Substitutions in a minibinder against a PIN domain-containing protein

The target is a PIN domain-containing protein from Pseudomonadota.

Target sequence: MRLLISDANILIDMEAGALMETLFQLPMQFGIPDLLYYEEIEPGSPGLEDLGLQVMEVSGDFVAYAEQLPGQHNHLLPAKSGPKPSYNDYLALALAKQETCTLLTGDANLRIVANKEHVNVMGTIGLLIST

Starting binder sequence: SRRRRRRGRGLSDEEAERLLEEFREAMKAKLPPKIEKIKKLDSEEKIDNLLELMIFYGSDFRKLEEVIENHPKGKEILKEFNEIFIKVMNQ

The predicted pose of the binder on its target:
Amino acid sequence: MRLLISDANILIDMEAGALMETLFQLPMQFGIPDLLYYEEIEPGSPGLEDLGLQVMEVSGDFVAYAEQLPGQHNHLLPAKSGPKPSYNDYLALALAKQETCTLLTGDANLRIVANKEHVNVMGTIGLLIST
Amino acid sequence: SRRRRRRGRGLSDEEAERLLEEFREAMKAKLPPKIEKIKKLDSEEKIDNLLELMIFYGSDFRKLEEVIENHPKGKEILKEFNEIFIKVMNQ
Repeated sequence: MRLLISDANILIDMEAGALMETLFQLPMQFGIPDLLYYEEIEPGSPGLEDLGLQVMEVSGDFVAYAEQLPGQHNHLLPAKSGPKPSYNDYLALALAKQETCTLLTGDANLRIVANKEHVNVMGTIGLLIST
Repeated sequence: SRRRRRRGRGLSDEEAERLLEEFREAMKAKLPPKIEKIKKLDSEEKIDNLLELMIFYGSDFRKLEEVIENHPKGKEILKEFNEIFIKVMNQ
């Protein structure tokens, strides 16, 4: 099964839409950075590991990589695309790069950075409308 | 009573039901054409596009969450659309 790395907002959206169990029935695997999970997900959605969510470490090299991304990209992002990605968003991108996996996000700004960093992206933007 | 005063600011039960029905009607208009396109895809593409449709649906419902938290009609709508996604996944 293919592994996708998710940002926090995807999982929050799945919880809000009562789609979490359906998500983990898909023939795919989902992972997130451990710091993101414990900080943003576990308080509101405990037990996702039992459903199959992979809570993953980001190596020191890729933490350092994530720490450079705001300085490299934030000033280039269009203001109309929403807020700048958070540190945890950049950790999700870094984990996707570490694992050579697709990043799952609906955030326009994170998509822009991921594309510049050569990380494949799936999410709401471009969904079906391009077809 | 005090429960009613603590309910959403300026939003009655009637207003919440109206917003939920508007959401349900919008999704019933938007989802079927997308589902028909998804059904025609091979199984790998079908699953990828179903995931993106679920993300689209969930993000839209999240915009209403603060207005309609724990509303019975909201729970009915969530169940209705979840069943649709499961059906598409299993086709």

All structures and all judgments about binding below come from computation, not from experiment.

Step 1 applies Ile47Ala + Leu50Ile + Ile86Val to the starting binder, the first parent, and ranks about level with it, so the parent stays. In helix 2, Ala47 keeps target Pro27 and Met28 but loses target Leu26, which Ile50 now covers. One change may offset the other.

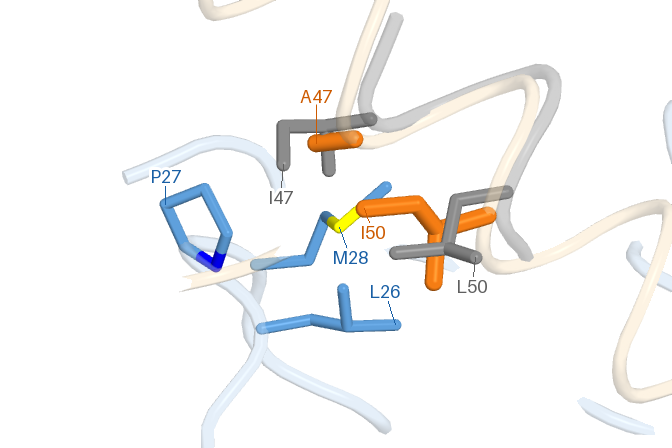
Ile47Ala and Leu50Ile, with old side chains gray, new ones orange, and target Leu26, Pro27 and Met28 blue. Throughout, dashed lines are the polar contacts of just the one model drawn; only those that persist from model to model count as bonds in the text.

Step 2, Leu51Phe + Met54Val + Met89Gln, ranks far worse and yields no reliable complex. In the parent's helix 2, Leu51 sits among target Leu26, Met28, Phe30 and Leu104, and Met54 against target Met14, Leu19, Thr22 and Leu23. A bulky ring and a short, branched valine may fit these largely hydrophobic sites poorly.

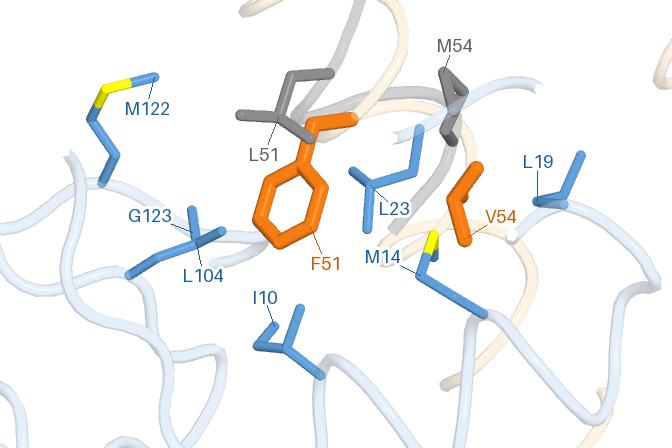
Leu51Phe and Met54Val overlaid on the parent's pose, with target Met14, Leu19, Leu23 and Leu104.

In step 3, Met54Glu + Phe61Tyr + Arg62Phe comes out far behind in the prediction and cannot be placed with confidence. Glu54 would bring a charge into nonpolar surroundings. Phe62 cannot reproduce the arginine's salt bridge to target Asp13 or its hydrogen bond to target Asn9. Either could be costly.

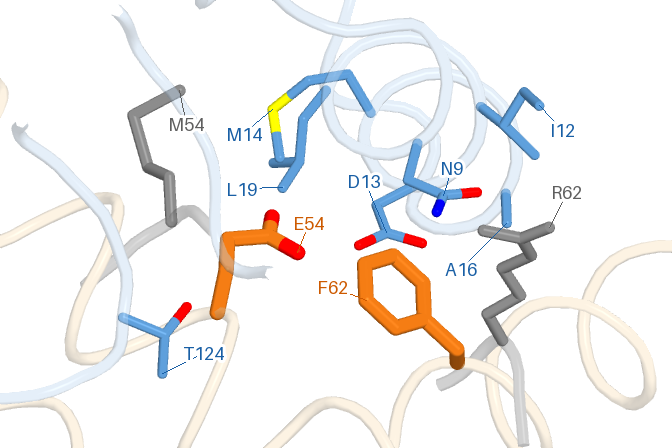
Met54Glu and Arg62Phe overlaid on the parent's pose, with target Asn9, Asp13, Met14 and Leu19.

Step 4, Ile47Gln + Phe61Leu + Met89Arg, leaves the ranking essentially unchanged and is not kept. Gln47 retains only target Pro27, Leu61 settles against target Ala16 and Gly17, and Arg89 preserves the methionine's contacts with target Gln25 and Leu26. Binder positions 47 and 89 appear to tolerate long polar side chains.

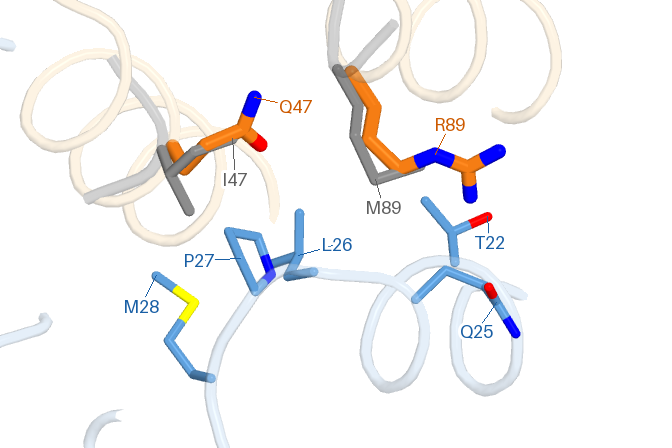
Met89Arg and Ile47Gln beside target Gln25, Leu26, Pro27 and Met28.

With Lys34Met + Ile55Gly + Asn82Met, step 5 is expected to give a much weaker binder, and no dependable pose emerges. Glycine removes the side chain that meets target Ile10, Met14 and Leu104, and may destabilize helix 2. In helix 3, Met82 lacks the amide that hydrogen-bonds to target Thr22.

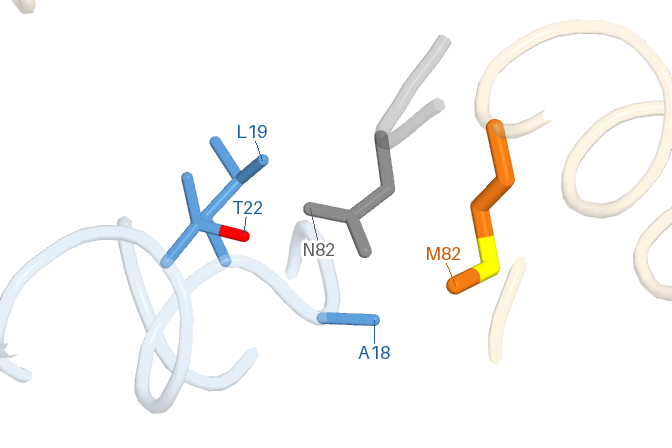
Asn82Met overlaid on the parent's pose, with target Ala18, Leu19 and Thr22.

Step 6, Lys34Val + Leu53Tyr + Ile86Gln, ranks worse. Tyr53 newly reaches target Ile125 and Leu128, Gln86 hydrogen-bonds to target Thr22 and Gln25, and Val34 gives up only a glancing contact with target Ile129. These changes, mostly gains, do not explain the decline.

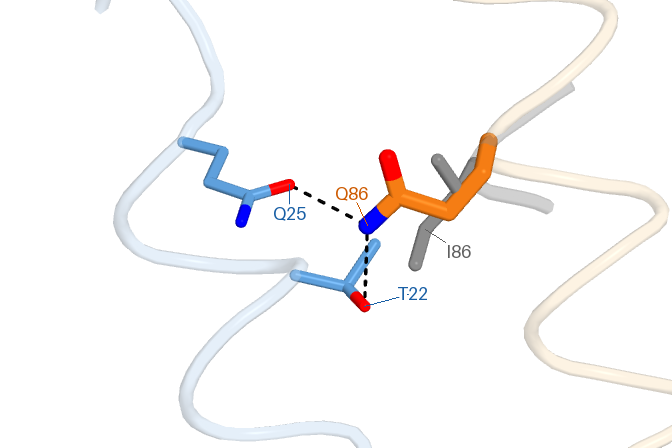
Ile86Gln beside target Thr22 and Gln25.

Leu51Tyr + Asn82Asp + Phe85Trp, in step 7, falls far behind in the prediction, with no trustworthy placement on the target. Tyr51 would push a ring and a hydroxyl into the leucine's hydrophobic pocket, a plausible cause. The other two substitutions alter residues lying against target Leu19 and may contribute.

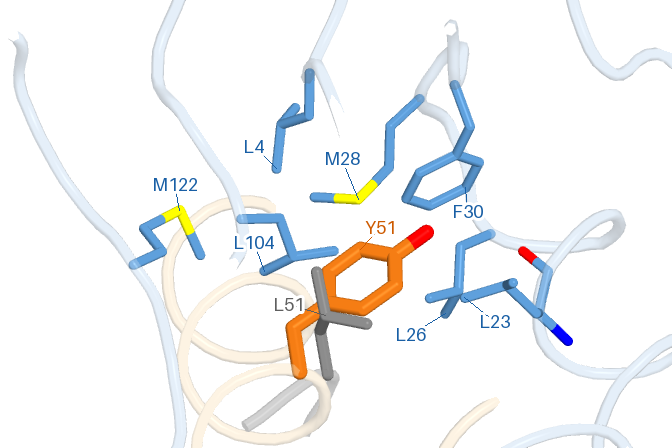
Leu51Tyr overlaid on the parent's pose, with target Leu26, Met28, Phe30 and Leu104.

Step 8, Ala29Lys + Glu52Gln + Ile55Met, ranks better and becomes the parent. Met55 keeps the isoleucine's contacts with target Ile10, Met14 and Leu104 and extends to target Gly123 and Thr124. Gln52 lies against target Met122 and Gly123, here without the glutamate's hydrogen bond to the latter's backbone. Lys29 makes no lasting contact. The reach of the flexible methionine may help, as may the neutral glutamine, but neither is tested alone.

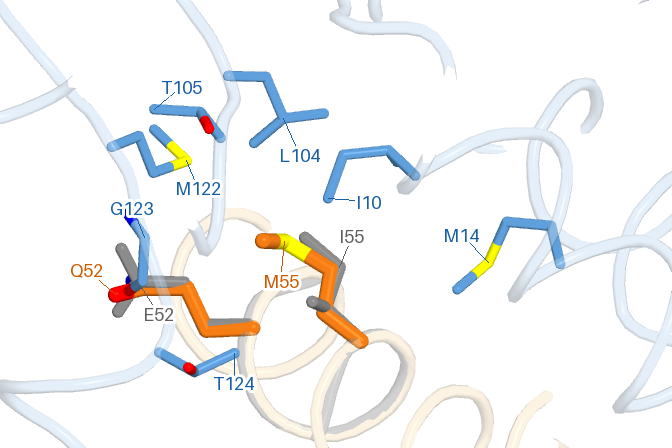
Ile55Met and Glu52Gln beside target Ile10, Met14, Leu104, Met122, Gly123 and Thr124.

Step 9, Lys34Arg + Arg62Glu + Ile86Val, ranks far below this new parent. Glu62 loses target Asn9 and Ile12 and sets a negative charge beside target Asp13, the arginine's salt-bridge partner. Repulsion is the likely explanation, since binder positions 34 and 86 only graze the target before and after.

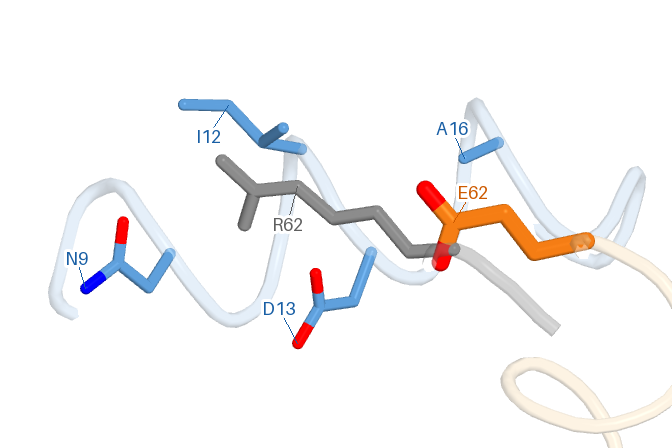
Arg62Glu beside target Asn9, Ile12, Asp13 and Ala16.

In step 10, Arg3Glu + Ile47Ala + Met89Ile roughly ties with the parent and is set aside. Ala47 again loses target Leu26 while binder Leu50 takes it up, and Ile89 holds target Gln25 and Leu26. Glu3, in a loop, loses only a faint contact with target Ile12. These positions seem permissive in this parent.

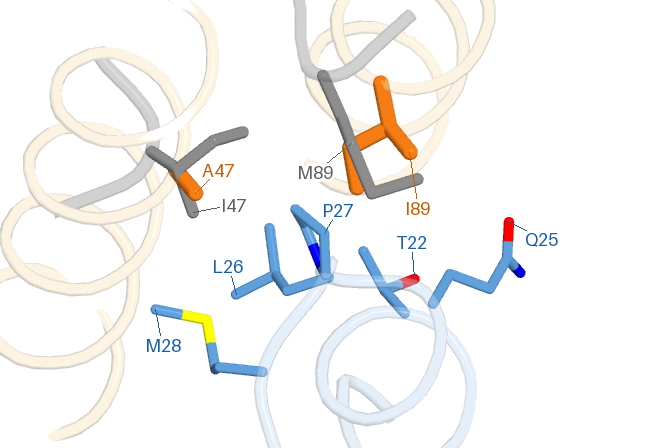
Ile47Ala and Met89Ile beside target Gln25, Leu26, Pro27 and Met28.

Step 11, Leu50Met + Phe56Ile + Phe61Leu, is expected to bind more weakly. Ile56 gains packing against target Thr124, Leu127 and Leu128, and Leu61 against target Gly17, while Met50 leaves the interface. Binder Met55 loses target Met14, but that also happens without penalty in step 10, so the contacts offer no clear cause.

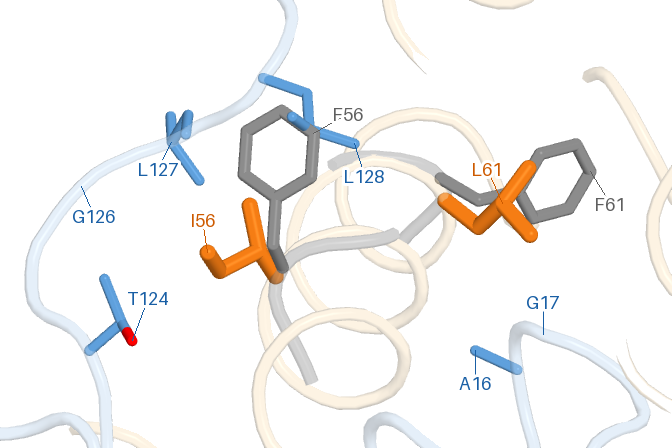
Phe56Ile and Phe61Leu beside target Gly17, Thr124, Leu127 and Leu128.

For step 12, Arg3Lys + Met54Tyr + Ser59Lys, the ranking is far worse and the binding mode is unresolved. A rigid tyrosine may not fit where methionine threads among target Met14, Leu19, Thr22, Leu23 and Leu26. Lys59 could also crowd target Asp13, despite their opposite charges.

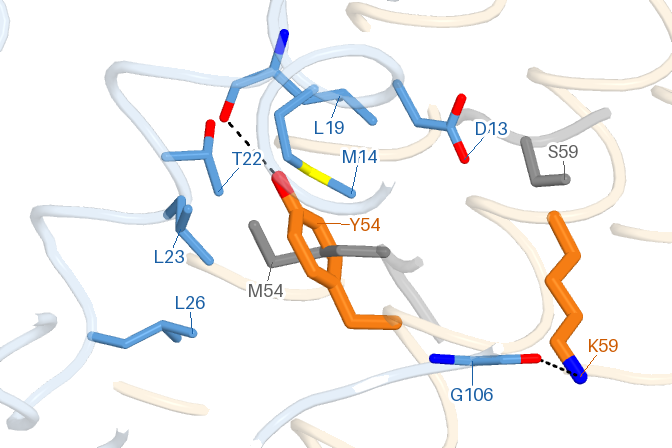
Met54Tyr and Ser59Lys with target Asp13, Met14, Leu19, Thr22 and Leu23.

Step 13, Arg3Tyr + Lys34Leu + Phe61Tyr, comes out far behind in the prediction. Tyr3 brushes target Ile12, Glu40, Ile41 and Gly44, Leu34 stays marginal near target Leu127, and Tyr61 rests on target Ala16. Such modest changes do not account for so large a drop.

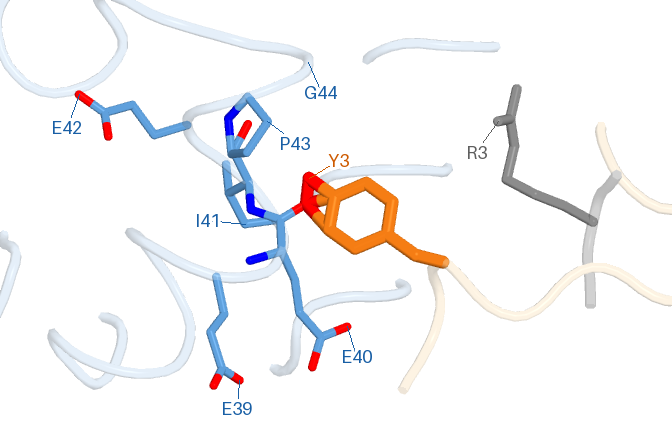
Arg3Tyr near target Glu40, Ile41 and Gly44, with the parent overlaid on the new pose.

Glu44Val + Arg62Lys + Glu65Arg ranks worse in step 14. Val44 cannot form the glutamate's salt bridge to target Arg2, and binder Asp48 loses its own as well. Lys62, though still positive, keeps only target Ala16, which suggests that target Asn9 and Asp13 favor arginine's longer reach and branched head. A new salt bridge from Arg65 to target Glu15 apparently does not compensate.

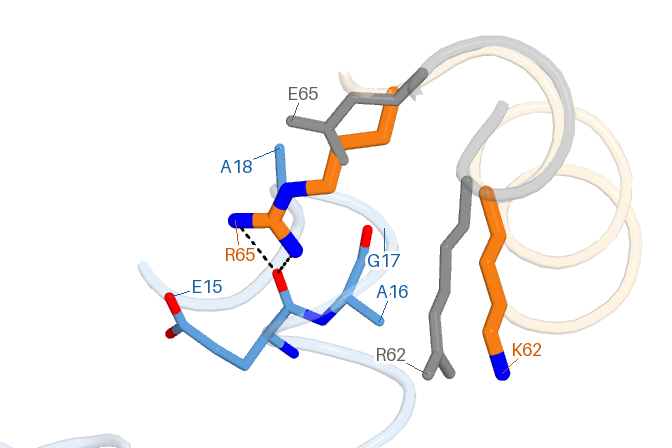
Arg62Lys and Glu65Arg near target Glu15 and Ala16, with the parent overlaid on the new pose.

Step 15, Arg3Gly + Ile47Leu + Leu50Gln, is expected to be a much weaker binder. Leu47 loses target Leu26 and Met28, Gly3 has no stable contact, and the salt bridge from binder Glu44 to target Arg2 disappears. Position 47 sheds the same contacts harmlessly in step 4, so polar Gln50 beside target Leu26, or the lost bridge, may matter more.

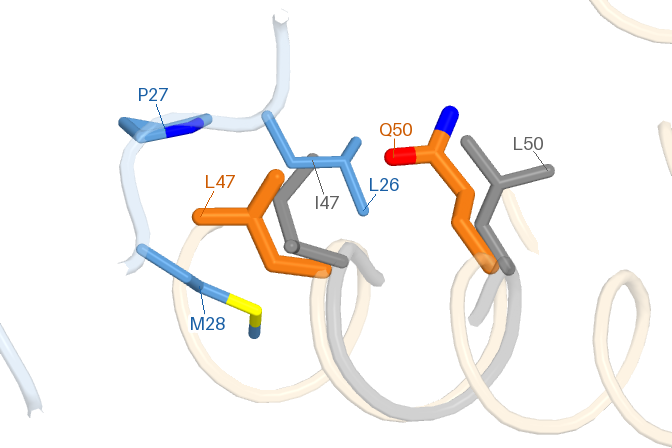
Ile47Leu and Leu50Gln beside target Leu26, Pro27 and Met28.

In step 16, Gly58Ala + Asn82Asp + Ile86Val comes out ahead in the prediction and is carried forward as the parent. The Ala58 methyl group meets target Asp13 and Met14, where glycine made little contact, and may also steady helix 2. Asp82 keeps the hydrogen bond to target Thr22 and contacts target Leu19, while Val86 closes onto the same threonine. Credit cannot be divided, but Asp82 now seems an unlikely sole cause of the decline in step 7.

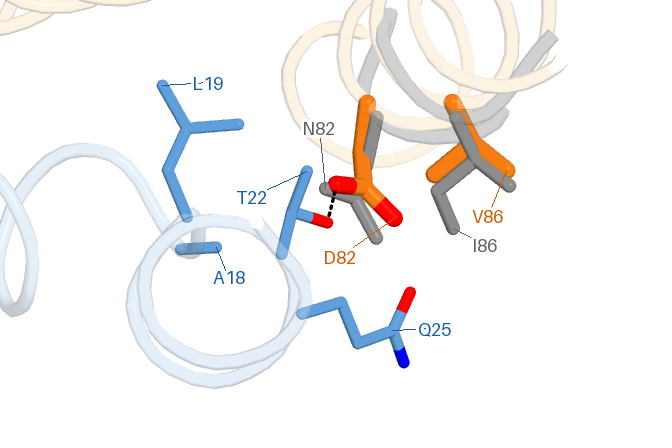
Asn82Asp and Ile86Val beside target Ala18, Leu19, Thr22 and Gln25.

Step 17, Leu51Ile + Arg62Phe + Leu78Ile, ranks far worse than that parent, and the binder shifts on the target. Ile51 loses target Met28 and Phe30, suggesting that the pocket is sensitive to branching as well as size. Phe62 forfeits the polar bonds to target Asn9 and Asp13, and Ile78 loses target Gly17, so the damage may be shared.

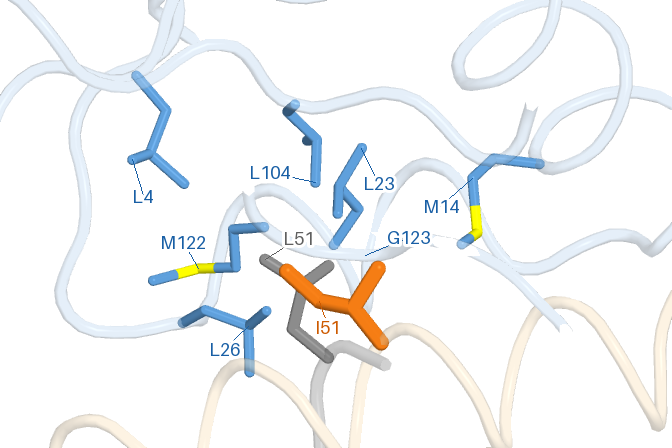
Leu51Ile beside target Leu23, Leu26, Leu104 and Met122.

Step 18, Arg3Gln + Leu51Trp + Gln52Asn, lands far behind in the prediction. Trp51 leaves target Met28 and Phe30 and spreads toward target Ile10 and Met14, perhaps crowding binder Met55, which loses target Leu104. Asn52 lacks the hydrogen bond that Gln52 makes in this parent to the backbone of target Gly123. Gln3 gives up salt bridges to target Glu40 and Asp89.

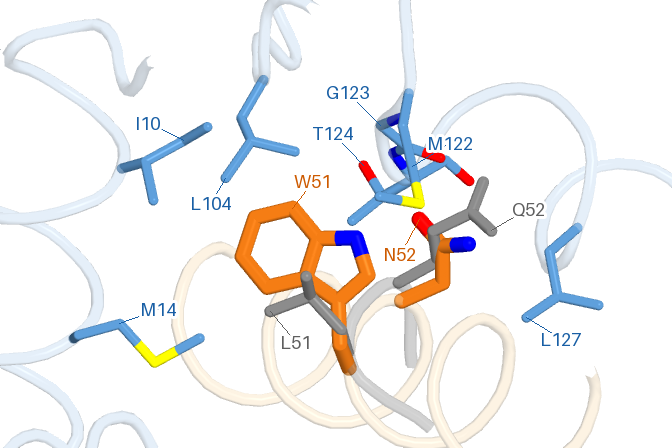
Leu51Trp and Gln52Asn beside target Ile10, Met14, Leu104, Gly123 and Leu127.

The best design is that of step 16, which ranks better than the start and carries Ala29Lys + Glu52Gln + Ile55Met + Gly58Ala + Asn82Asp + Ile86Val. Its interface is predicted with confidence.

Final binder sequence: SRRRRRRGRGLSDEEAERLLEEFREAMKKKLPPKIEKIKKLDSEEKIDNLLQLMMFYASDFRKLEEVIENHPKGKEILKEFDEIFVKVMNQ

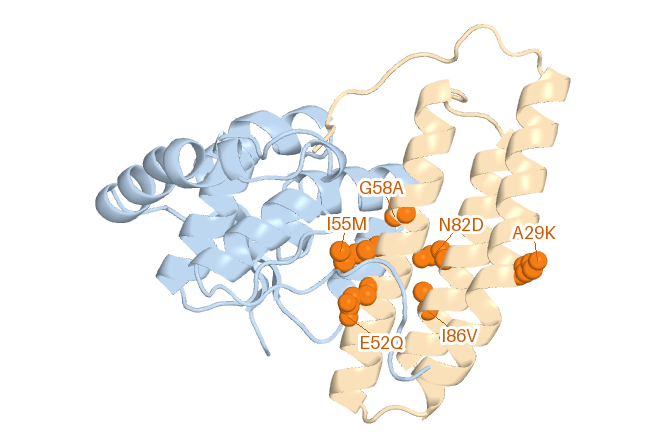
The final complex, with the target pale blue, the binder pale orange and the side chains that differ from the start as orange spheres.

The predictions favor a binder whose helix 2 presents nonaromatic hydrophobic side chains: leucine at 51 for the pocket of target Leu26, Met28, Phe30 and Leu104, methionines at 54 and 55 around target Met14, and a small alanine at 58. Polar contacts flank this core, with Arg62 engaging target Asn9 and Asp13, acidic residues at 44 and 48 pairing with target Arg2, and Gln52 meeting the backbone of target Gly123. From helix 3, Asp82, Phe85 and Val86 cover target Leu19 and Thr22. Binder positions 47 and 89 allow more variety.

Because substitutions are always made in groups, each preference is an inference. The predictions argue against aromatic or beta-branched residues at binder positions 51 and 54, a negative charge at 54, glycine at 55, and glutamate, phenylalanine or even lysine in place of Arg62. Extra contacts around the rim do not by themselves signal stronger predicted binding.